The surface covered by this nanobody was a helix and the adjoining loop and strand of a putative resolvase from Photobacterium, a patch where hydrophobic side chains lay among charged ones. Every structure here was modelled, and each effect on binding came from a calculation on the interface rather than from an experiment.

Target sequence: MKIYIYARVSTKKQADRGLSIDAQVENAINMARMSHQREPDGVFIDMGVSGSVELAERPEGGQLFNIADDGDVIIAVKLDRLFRDTVDGLLTANELVLDRGVQIITGDFGELDIHSPMRKFLFTQALAMAEFERAKAVERTQDVKRKQSRSGAYCGGYVPIGKEVIEQDGKRMLVDDEDAEHMLQIMTDLRQIRGLSYRAIEHAMLEEHGYTVSYKTVERQLKARGIE

Starting nanobody: QVQLVESGGGLVQAGGSLRLSCAASGSISRAILMGWYRQAPGKERELVAAITLGGSTNYADSVKGRFTISRDNAKNTVYLQMNSLKPEDTAVYYCNFWVISEDGGRLTVDLYWGKGTPVTVSS

Predicted starting complex, target first:
């Protein structure tokens, strides 16, 4: 029985800071220690790899996918580190868990047991919820969950797995790795294609794309990338 | 090249105390997790205590309330304060570090083990 850790971030800038990857690796190793009272046998890290890429097609994820065998354990902190979407999650879990006998454990779901109809239903719902939350964060603009008390402000300390810290108006904020890249691309398009001012971009990010970002952060990010 | 060196083991009477230390020799960039294991004769190695970079701790049930793990990040050193020692605590104690490093332009994660320090608790 081998125990493997998997971690993934969508931006290469995590290497400069290391906090998001360090936190994923740290938490997943601790999950192995708590569940199996031993050290994992290997750690697989994908940096600069989008969650939209299937596990088997990722540089390190593909290596893990190929070597995992009957009785082995794969640990990740969240479902969205391993699986692209609901369909990918079900197909990948069928192959690893049902066909090969691999055990998969995530921090947000626990052990993936898809042998029973009830457990398979719960897993399918967890995947769909993760996919919905990702899409909602990108597209919705009228979510009451964005009230100040629910803004996701970061006060320091441990960075949750799958999040990045960005600075906004002197405050640090937690965002998903994929969201950070997507926000930057949207801001770039709004500036370069639509010609919007930084304040207009702030407004459009919230109203059209559901992202809360200050115009000062927009200016800083775009100028850092040479976009006038 | 990275070697972990334990110290502070030895012989002690039941009810006594020992403090183990484990320090890295050589250059280490990021030690994210540190821990202590022990192995009694004829038994499997078992996790005793673990500590995260942020200071969160975990203990085996058999040592909770008696043992305290701590770390000094500036010195890349982990400690195990062992109080109220029992004959059942007799073992070789091993430290370990999980270290993130850059190798060939990519991140690697490596586990280093100490050579072990014997602890004997006599009744």
């Amino acid at each position: 029985m081998k125990i493997y850790i998997y971690a993934r971030v969508s931006t290469k800038k995590q290497a400069d800071r290391g906090l998001s990857i360090d936190a994923q690796v740290e938490n997943a190793i601790n999950m192995a220690r708590m569940s199996h009272q031993r050290e994992p046998d290997g750690v697989f890290i994908d940096m600069g790899v989008s969650g939209s890429v299937e596990l088997a097609e990722r540089p390190e994820g593909g290596q893990l996918f190929n070597i995992a065998d009957d009785g082995d354990v794969i640990i990740a902190v969240k479902l969205d580190r391993l699986f692209r979407d609901t369909v990918d999650g079900l197909l990948t879990a069928n192959e690893l868990v049902l066909d090969r006998g691999v055990q998969i454990i995530t921090g947000d779901f626990g052990e993936l047991d898809i042998h029973s109809p009830m457990r398979k239903f719960l897993f399918t719902q967890a995947l769909a919820m993760a996919e919905f939350e990702r899409a909602k964060a990108v597209e919705r603009t009228q979510d009451v969950k964005r009230k100040q008390s629910r803004s996701g402000a970061y006060c320091g300390g441990y960075v949750p797995i799958g999040k990045e810290v960005i600075e906004q108006d002197g405050k640090r904020m937690l965002v998903d790795d994929e969201d950070a890249e997507h926000m930057l691309q949207i801001m770039t398009d709004l500036r370069q294609i639509r010609g919007l001012s930084y304040r207009a971009i702030e407004h459009a990010m919230l109203e059209e794309h559901g992202y809360t970002v200050s115009y000062k952060t927009v200016e800083r990010q775009l100028k850092a990338r040479g976009i006038e | 090249q990275v070697q972990l060196v334990e110290s502070g083991g030895g012989l002690v009477q039941a009810g006594g105390s020992l403090r183990l230390s484990c320090a890295a020799s050589g250059s280490i960039s990021r030690a994210i997790l540190m821990g202590w294991y022990r192995q009694a004769p004829g038994k499997e190695r078992e996790l005793v205590a673990a500590i995260t970079l942020g200071g969160s701790t975990n203990y085996a049930d058999s040592v909770k309330g008696r043992f305290t793990i701590s770390r000094d990040n500036a010195k890349n050193t982990v400690y195990l304060q062992m109080n109220s020692l029992k004959p059942e605590d007799t073992a070789v104690y091993y430290c370990n570090f999980w270290v993130i490093s850059e190798d060939g332009g990519r991140l690697t994660v490596d586990l280093y083990w100490g050579k072990g320090t014997p602890v004997t608790v006599s009744s």

Residues were numbered sequentially along each chain, not by an antibody scheme. The target helix presented Asp22, Val25, Glu26, Ile29 and Arg33, mainly to the binder's CDR1 and CDR2. The target loop offered Glu39 to the framework and CDR3, and the strand offered Val43 and Met47 to CDR3. Each mutant was made from the best design so far, the incumbent, and compared with it.

The first mutant combined M34E in CDR1 with W98E in CDR3 and was predicted to bind much more weakly. Binder Met34 had only grazed target Arg33, whereas Trp98 had rested on target Ile29, Pro40 and Val43 and hydrogen-bonded to Glu39. The mutant could not be placed reliably. A new carboxylate beside target Glu39 may have been repelled, but the two edits were not tested separately.

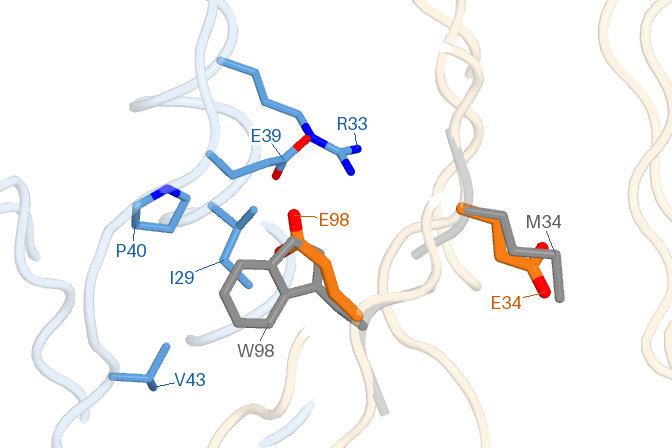
W98E and M34E on the incumbent's pose, with old side chains gray, new ones orange, and target Ile29, Arg33, Glu39, Pro40 and Val43 blue. The close-ups each come from a single predicted structure, whose polar contacts are dashed; the text goes by what most predictions agree on, which may be fewer bonds.

I32K, in CDR1, was computed to be strongly unfavorable. Binder Ile32 had lain against target Asp22 and Val25, and with lysine no dependable binding geometry emerged. Despite the acids nearby, the position seemed to need compact hydrophobic packing more than a positive charge.

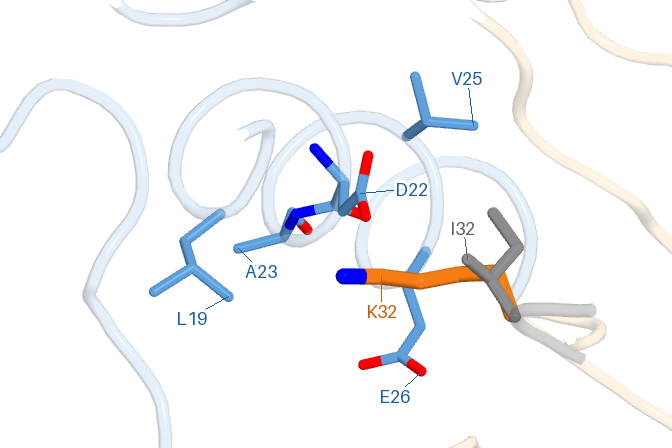
I32K overlaid on the incumbent's pose, near target Asp22, Val25 and Glu26.

Next door, L33F was predicted to be severely damaging. Binder Leu33 had touched target Glu26 and Ile29. The rigid ring was perhaps too bulky to sit against the helix, although the mutant's placement was too uncertain to show this.

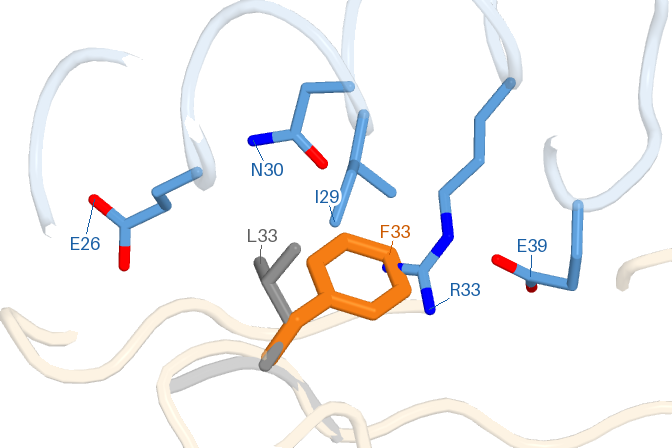
L33F overlaid on the incumbent's pose, near target Glu26, Ile29, Asn30 and Arg33.

The I32H mutant was predicted to bind far more weakly, and it had no convincing pose. Like lysine, histidine put a polar group where the binder had met target Val25, which again suggested a preference for an aliphatic side chain.

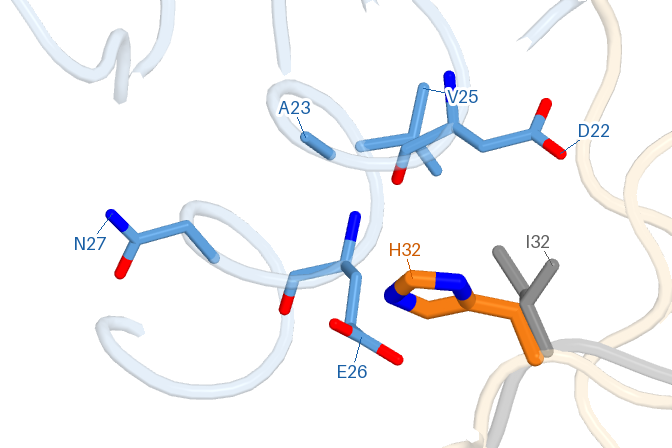
I32H overlaid on the incumbent's pose, beside target Asp22, Val25 and Glu26.

A31I, also in CDR1, was predicted to be advantageous, and this mutant became the incumbent. Neither alanine nor isoleucine made a lasting contact with the target, but in CDR3 binder Leu107 gained packing against target Ile45. The effect may have been indirect, through loop shape, since no contact at the edited position explained it.

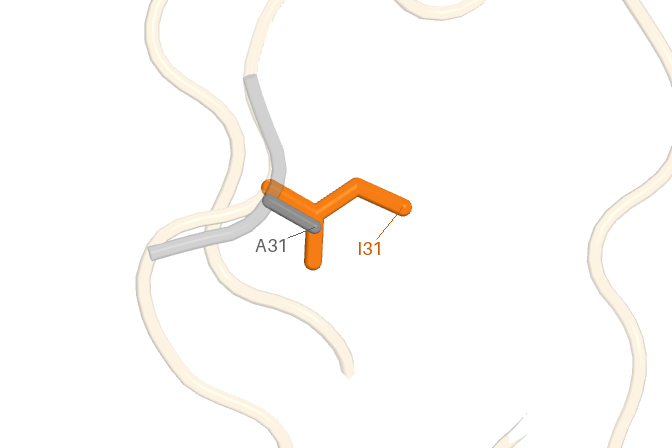
A31I, with no target residue close enough to be drawn.

The CDR3 edit T108I was computed to be highly unfavorable. Binder Thr108 had made no persistent target contact, yet the mutant could not be positioned with confidence. The contacts offered no explanation.

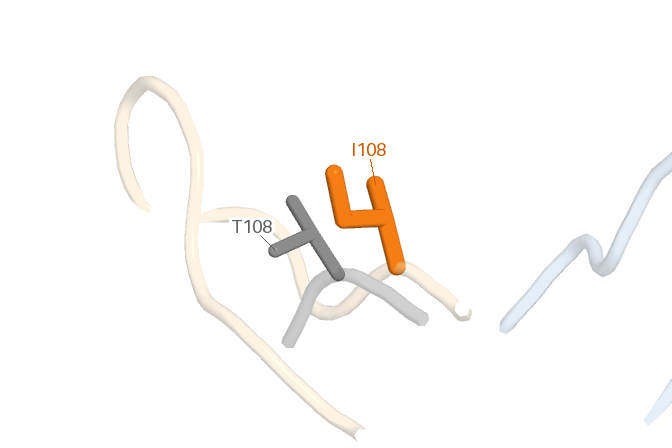
T108I overlaid on the incumbent's pose, with no target residue near enough to show.

Further along CDR3, L111V was predicted to weaken binding greatly. Binder Leu111 had leaned on target Glu39, and the mutant had no well-defined pose. Valine, shorter and branched nearer the backbone, may have been unable to supply the same packing.

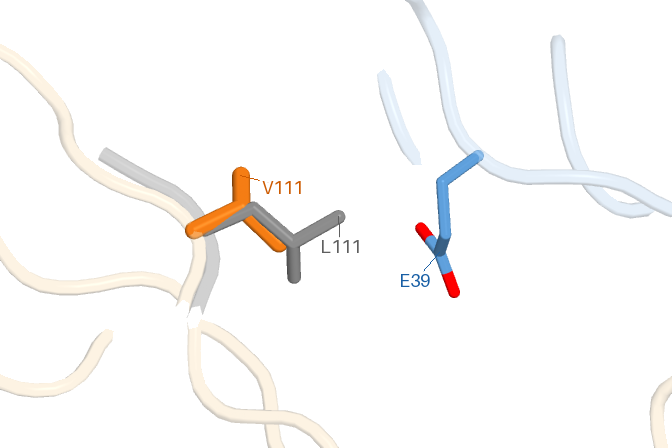
L111V overlaid on the incumbent's pose, beside target Glu39.

A mutant pairing L33S with W98N was predicted to bind more tightly, and both edits joined A31I in the incumbent. Binder Ser33 exchanged leucine's packing on target Glu26 and Ile29 for a hydrogen bond to Arg33. Binder Asn98 gave up much of tryptophan's packing, including that on target Pro40 and Val43, but still touched Ile29 and hydrogen-bonded to Glu39. Framework Leu47 also gained contact with target Gln37. Small, neutral polar groups plausibly suited these charged partners, though neither edit could be credited alone.

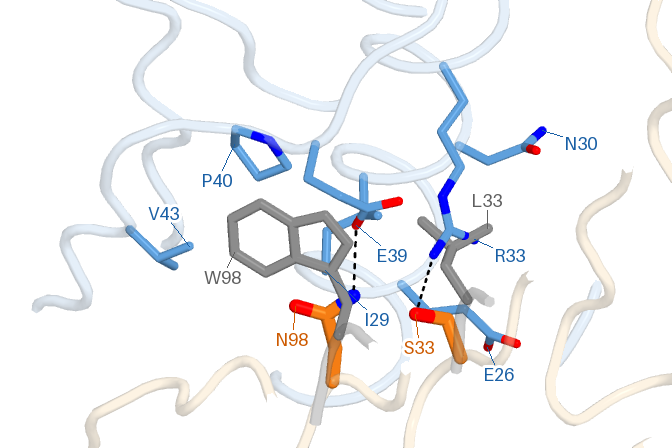
W98N and L33S among target Glu26, Ile29, Arg33, Glu39, Pro40 and Val43.

In CDR2, L53N was computed to be favorable and was carried forward. The backbone of binder Leu53 had hydrogen-bonded to target Glu26, which Asn53 merely brushed. Target Glu39 also lost its hydrogen bond from binder Asn96 and its packing with binder Trp113. These losses did not account for the gain; one possibility was that a polar residue was better suited to a spot where leucine had found little to pack against.

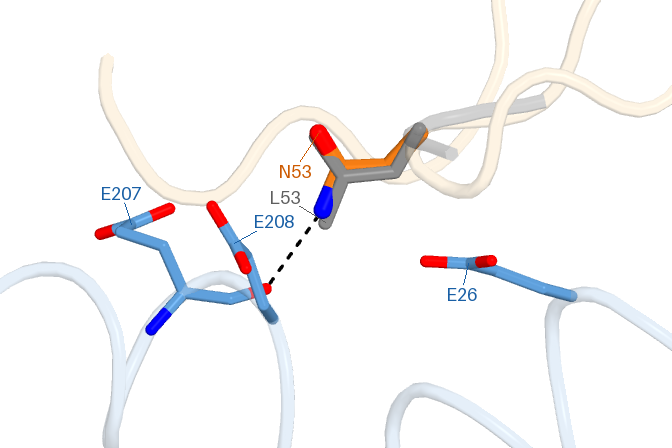
L53N, with the earlier binder laid onto the new pose, near target Glu26, Glu207 and Glu208.

Together, M34L and G54L were predicted to be damaging, so the incumbent stayed. Binder Leu34 skimmed target Arg33 just as methionine had. Binder Gly54 had made a backbone hydrogen bond to target Glu26, whereas Leu54 hardly reached that residue. Binder Trp113 regained its contact with target Glu39. The lost hydrogen bond was a plausible cause, but a contribution from M34L could not be excluded.

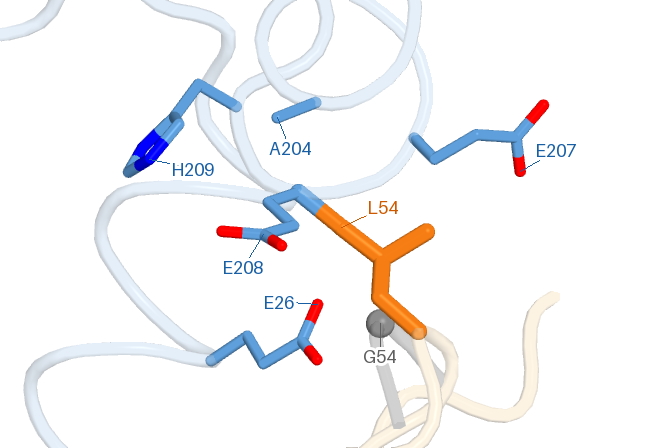
G54L, with the earlier binder laid onto the new pose, near target Glu26, Glu207, Glu208 and His209.

The combination of N53S and N98L was predicted to be tolerated, with essentially no change, and was not adopted. Binder Ser53 formed a hydrogen bond to target Glu26, where asparagine had made only slight contact. Binder Leu98 kept the packing on target Ile29 but could not hydrogen-bond to Glu39. The gain and loss may have cancelled, or both may have mattered little.

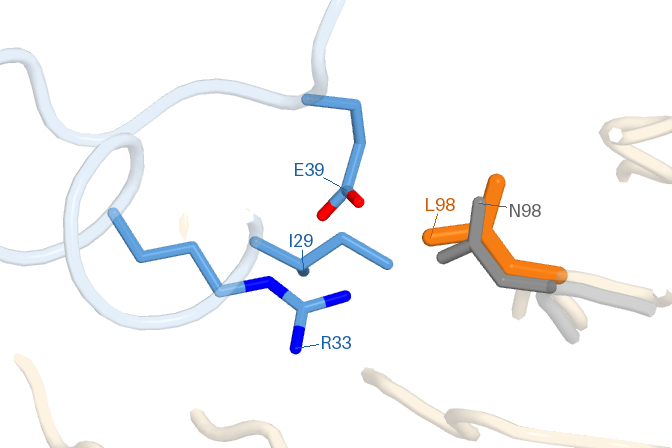
N98L beside target Ile29, Arg33 and Glu39.

With R30N in CDR1, the nanobody was predicted to bind much more weakly. Binder Arg30 had formed a salt bridge with target Asp22 and a hydrogen bond with Gln14. Asparagine lacked both the charge and the reach, which probably explained why no reliable complex was found.

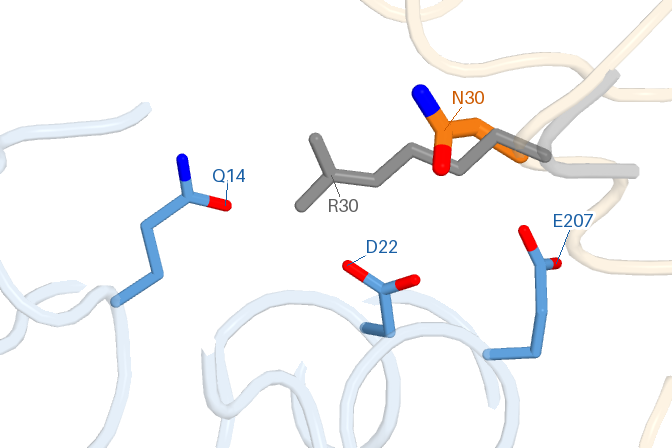
R30N overlaid on the incumbent's pose, near target Gln14, Asp22 and Glu207.

G54A was computed to be about neutral, leaving the incumbent in place. Binder Ala54 preserved glycine's backbone hydrogen bond to target Glu26, so there appeared to be room for a methyl group, though no benefit from one.

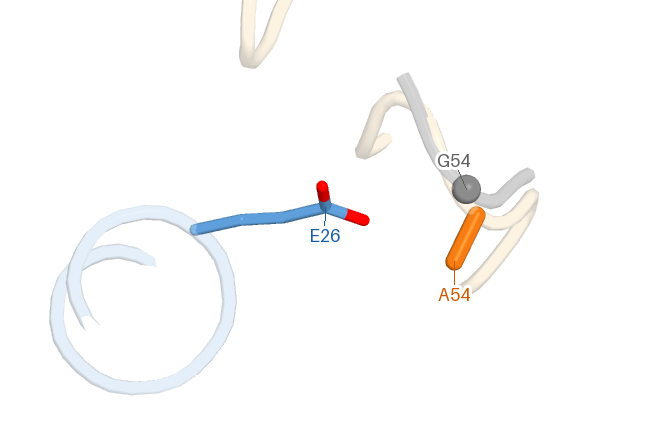
G54A beside target Glu26.

The CDR3 pair N98M and R106N was predicted to be very damaging. Binder Met98 lay against target Ile29, Glu39 and Pro40 but lacked asparagine's hydrogen bond to Glu39. Binder Arg106 had formed a salt bridge with target Glu60, while Asn106 found no stable partner. Binder Tyr37, Leu47 and Leu111 also lost packing on target Arg38, Gln37 and Glu39, respectively. Because the mutant carrying Leu98 had tolerated losing the same hydrogen bond, suspicion fell on the salt bridge, but neither edit was isolated.

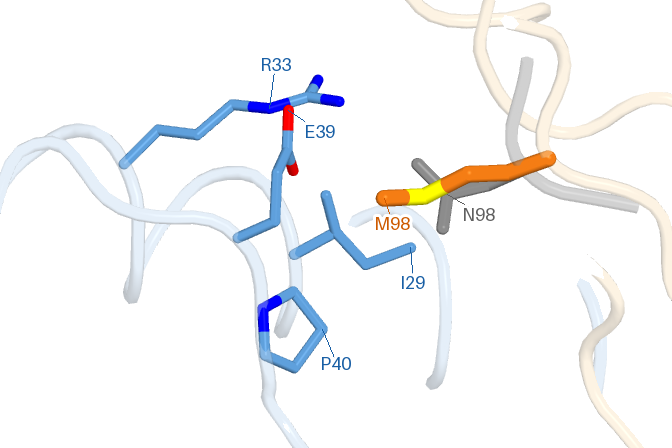
N98M among target Ile29, Arg33, Glu39 and Pro40.

The best design overall carried A31I, L33S, L53N and W98N. It was predicted to bind much more tightly than the starting nanobody, and its interface was modelled with confidence.

Final nanobody: QVQLVESGGGLVQAGGSLRLSCAASGSISRIISMGWYRQAPGKERELVAAITNGGSTNYADSVKGRFTISRDNAKNTVYLQMNSLKPEDTAVYYCNFNVISEDGGRLTVDLYWGKGTPVTVSS

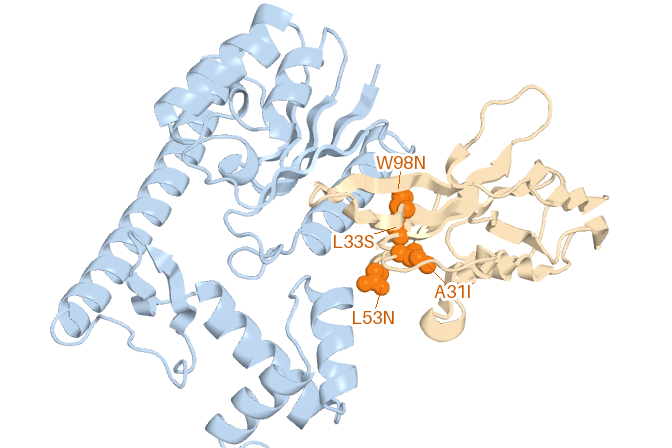
The whole final complex, with the target pale blue, the binder pale orange, and side chains that differ from the start as orange spheres.

Along the target helix, the predictions favored a long cationic side chain, binder Arg30, against target Asp22, and an aliphatic one, binder Ile32, against target Val25 and Ile29. They favored the small polar pair of binder Ser33 and Asn98, facing target Arg33 and Glu39. Near target Glu26, they preferred asparagine to leucine at binder position 53, and accepted glycine or alanine at 54, where the backbone made the hydrogen bond. Isoleucine at binder position 31 was favored without any steady contact.

Beyond the helix, the favored design kept binder Tyr37 and Leu111 on target Glu39, binder Leu47 on target Gln37, the hydrophobic binder Leu107 and Val109 on the target strand, and binder Arg106 opposite target Glu60. The predictions argued against lysine or histidine at binder position 32, phenylalanine at 33, shorter replacements at 30 and 111, and isoleucine in place of Thr108. Less firmly, because the evidence came from paired edits, they also argued against an acid at 98, a bulky residue at 54 and removal of the charge at 106.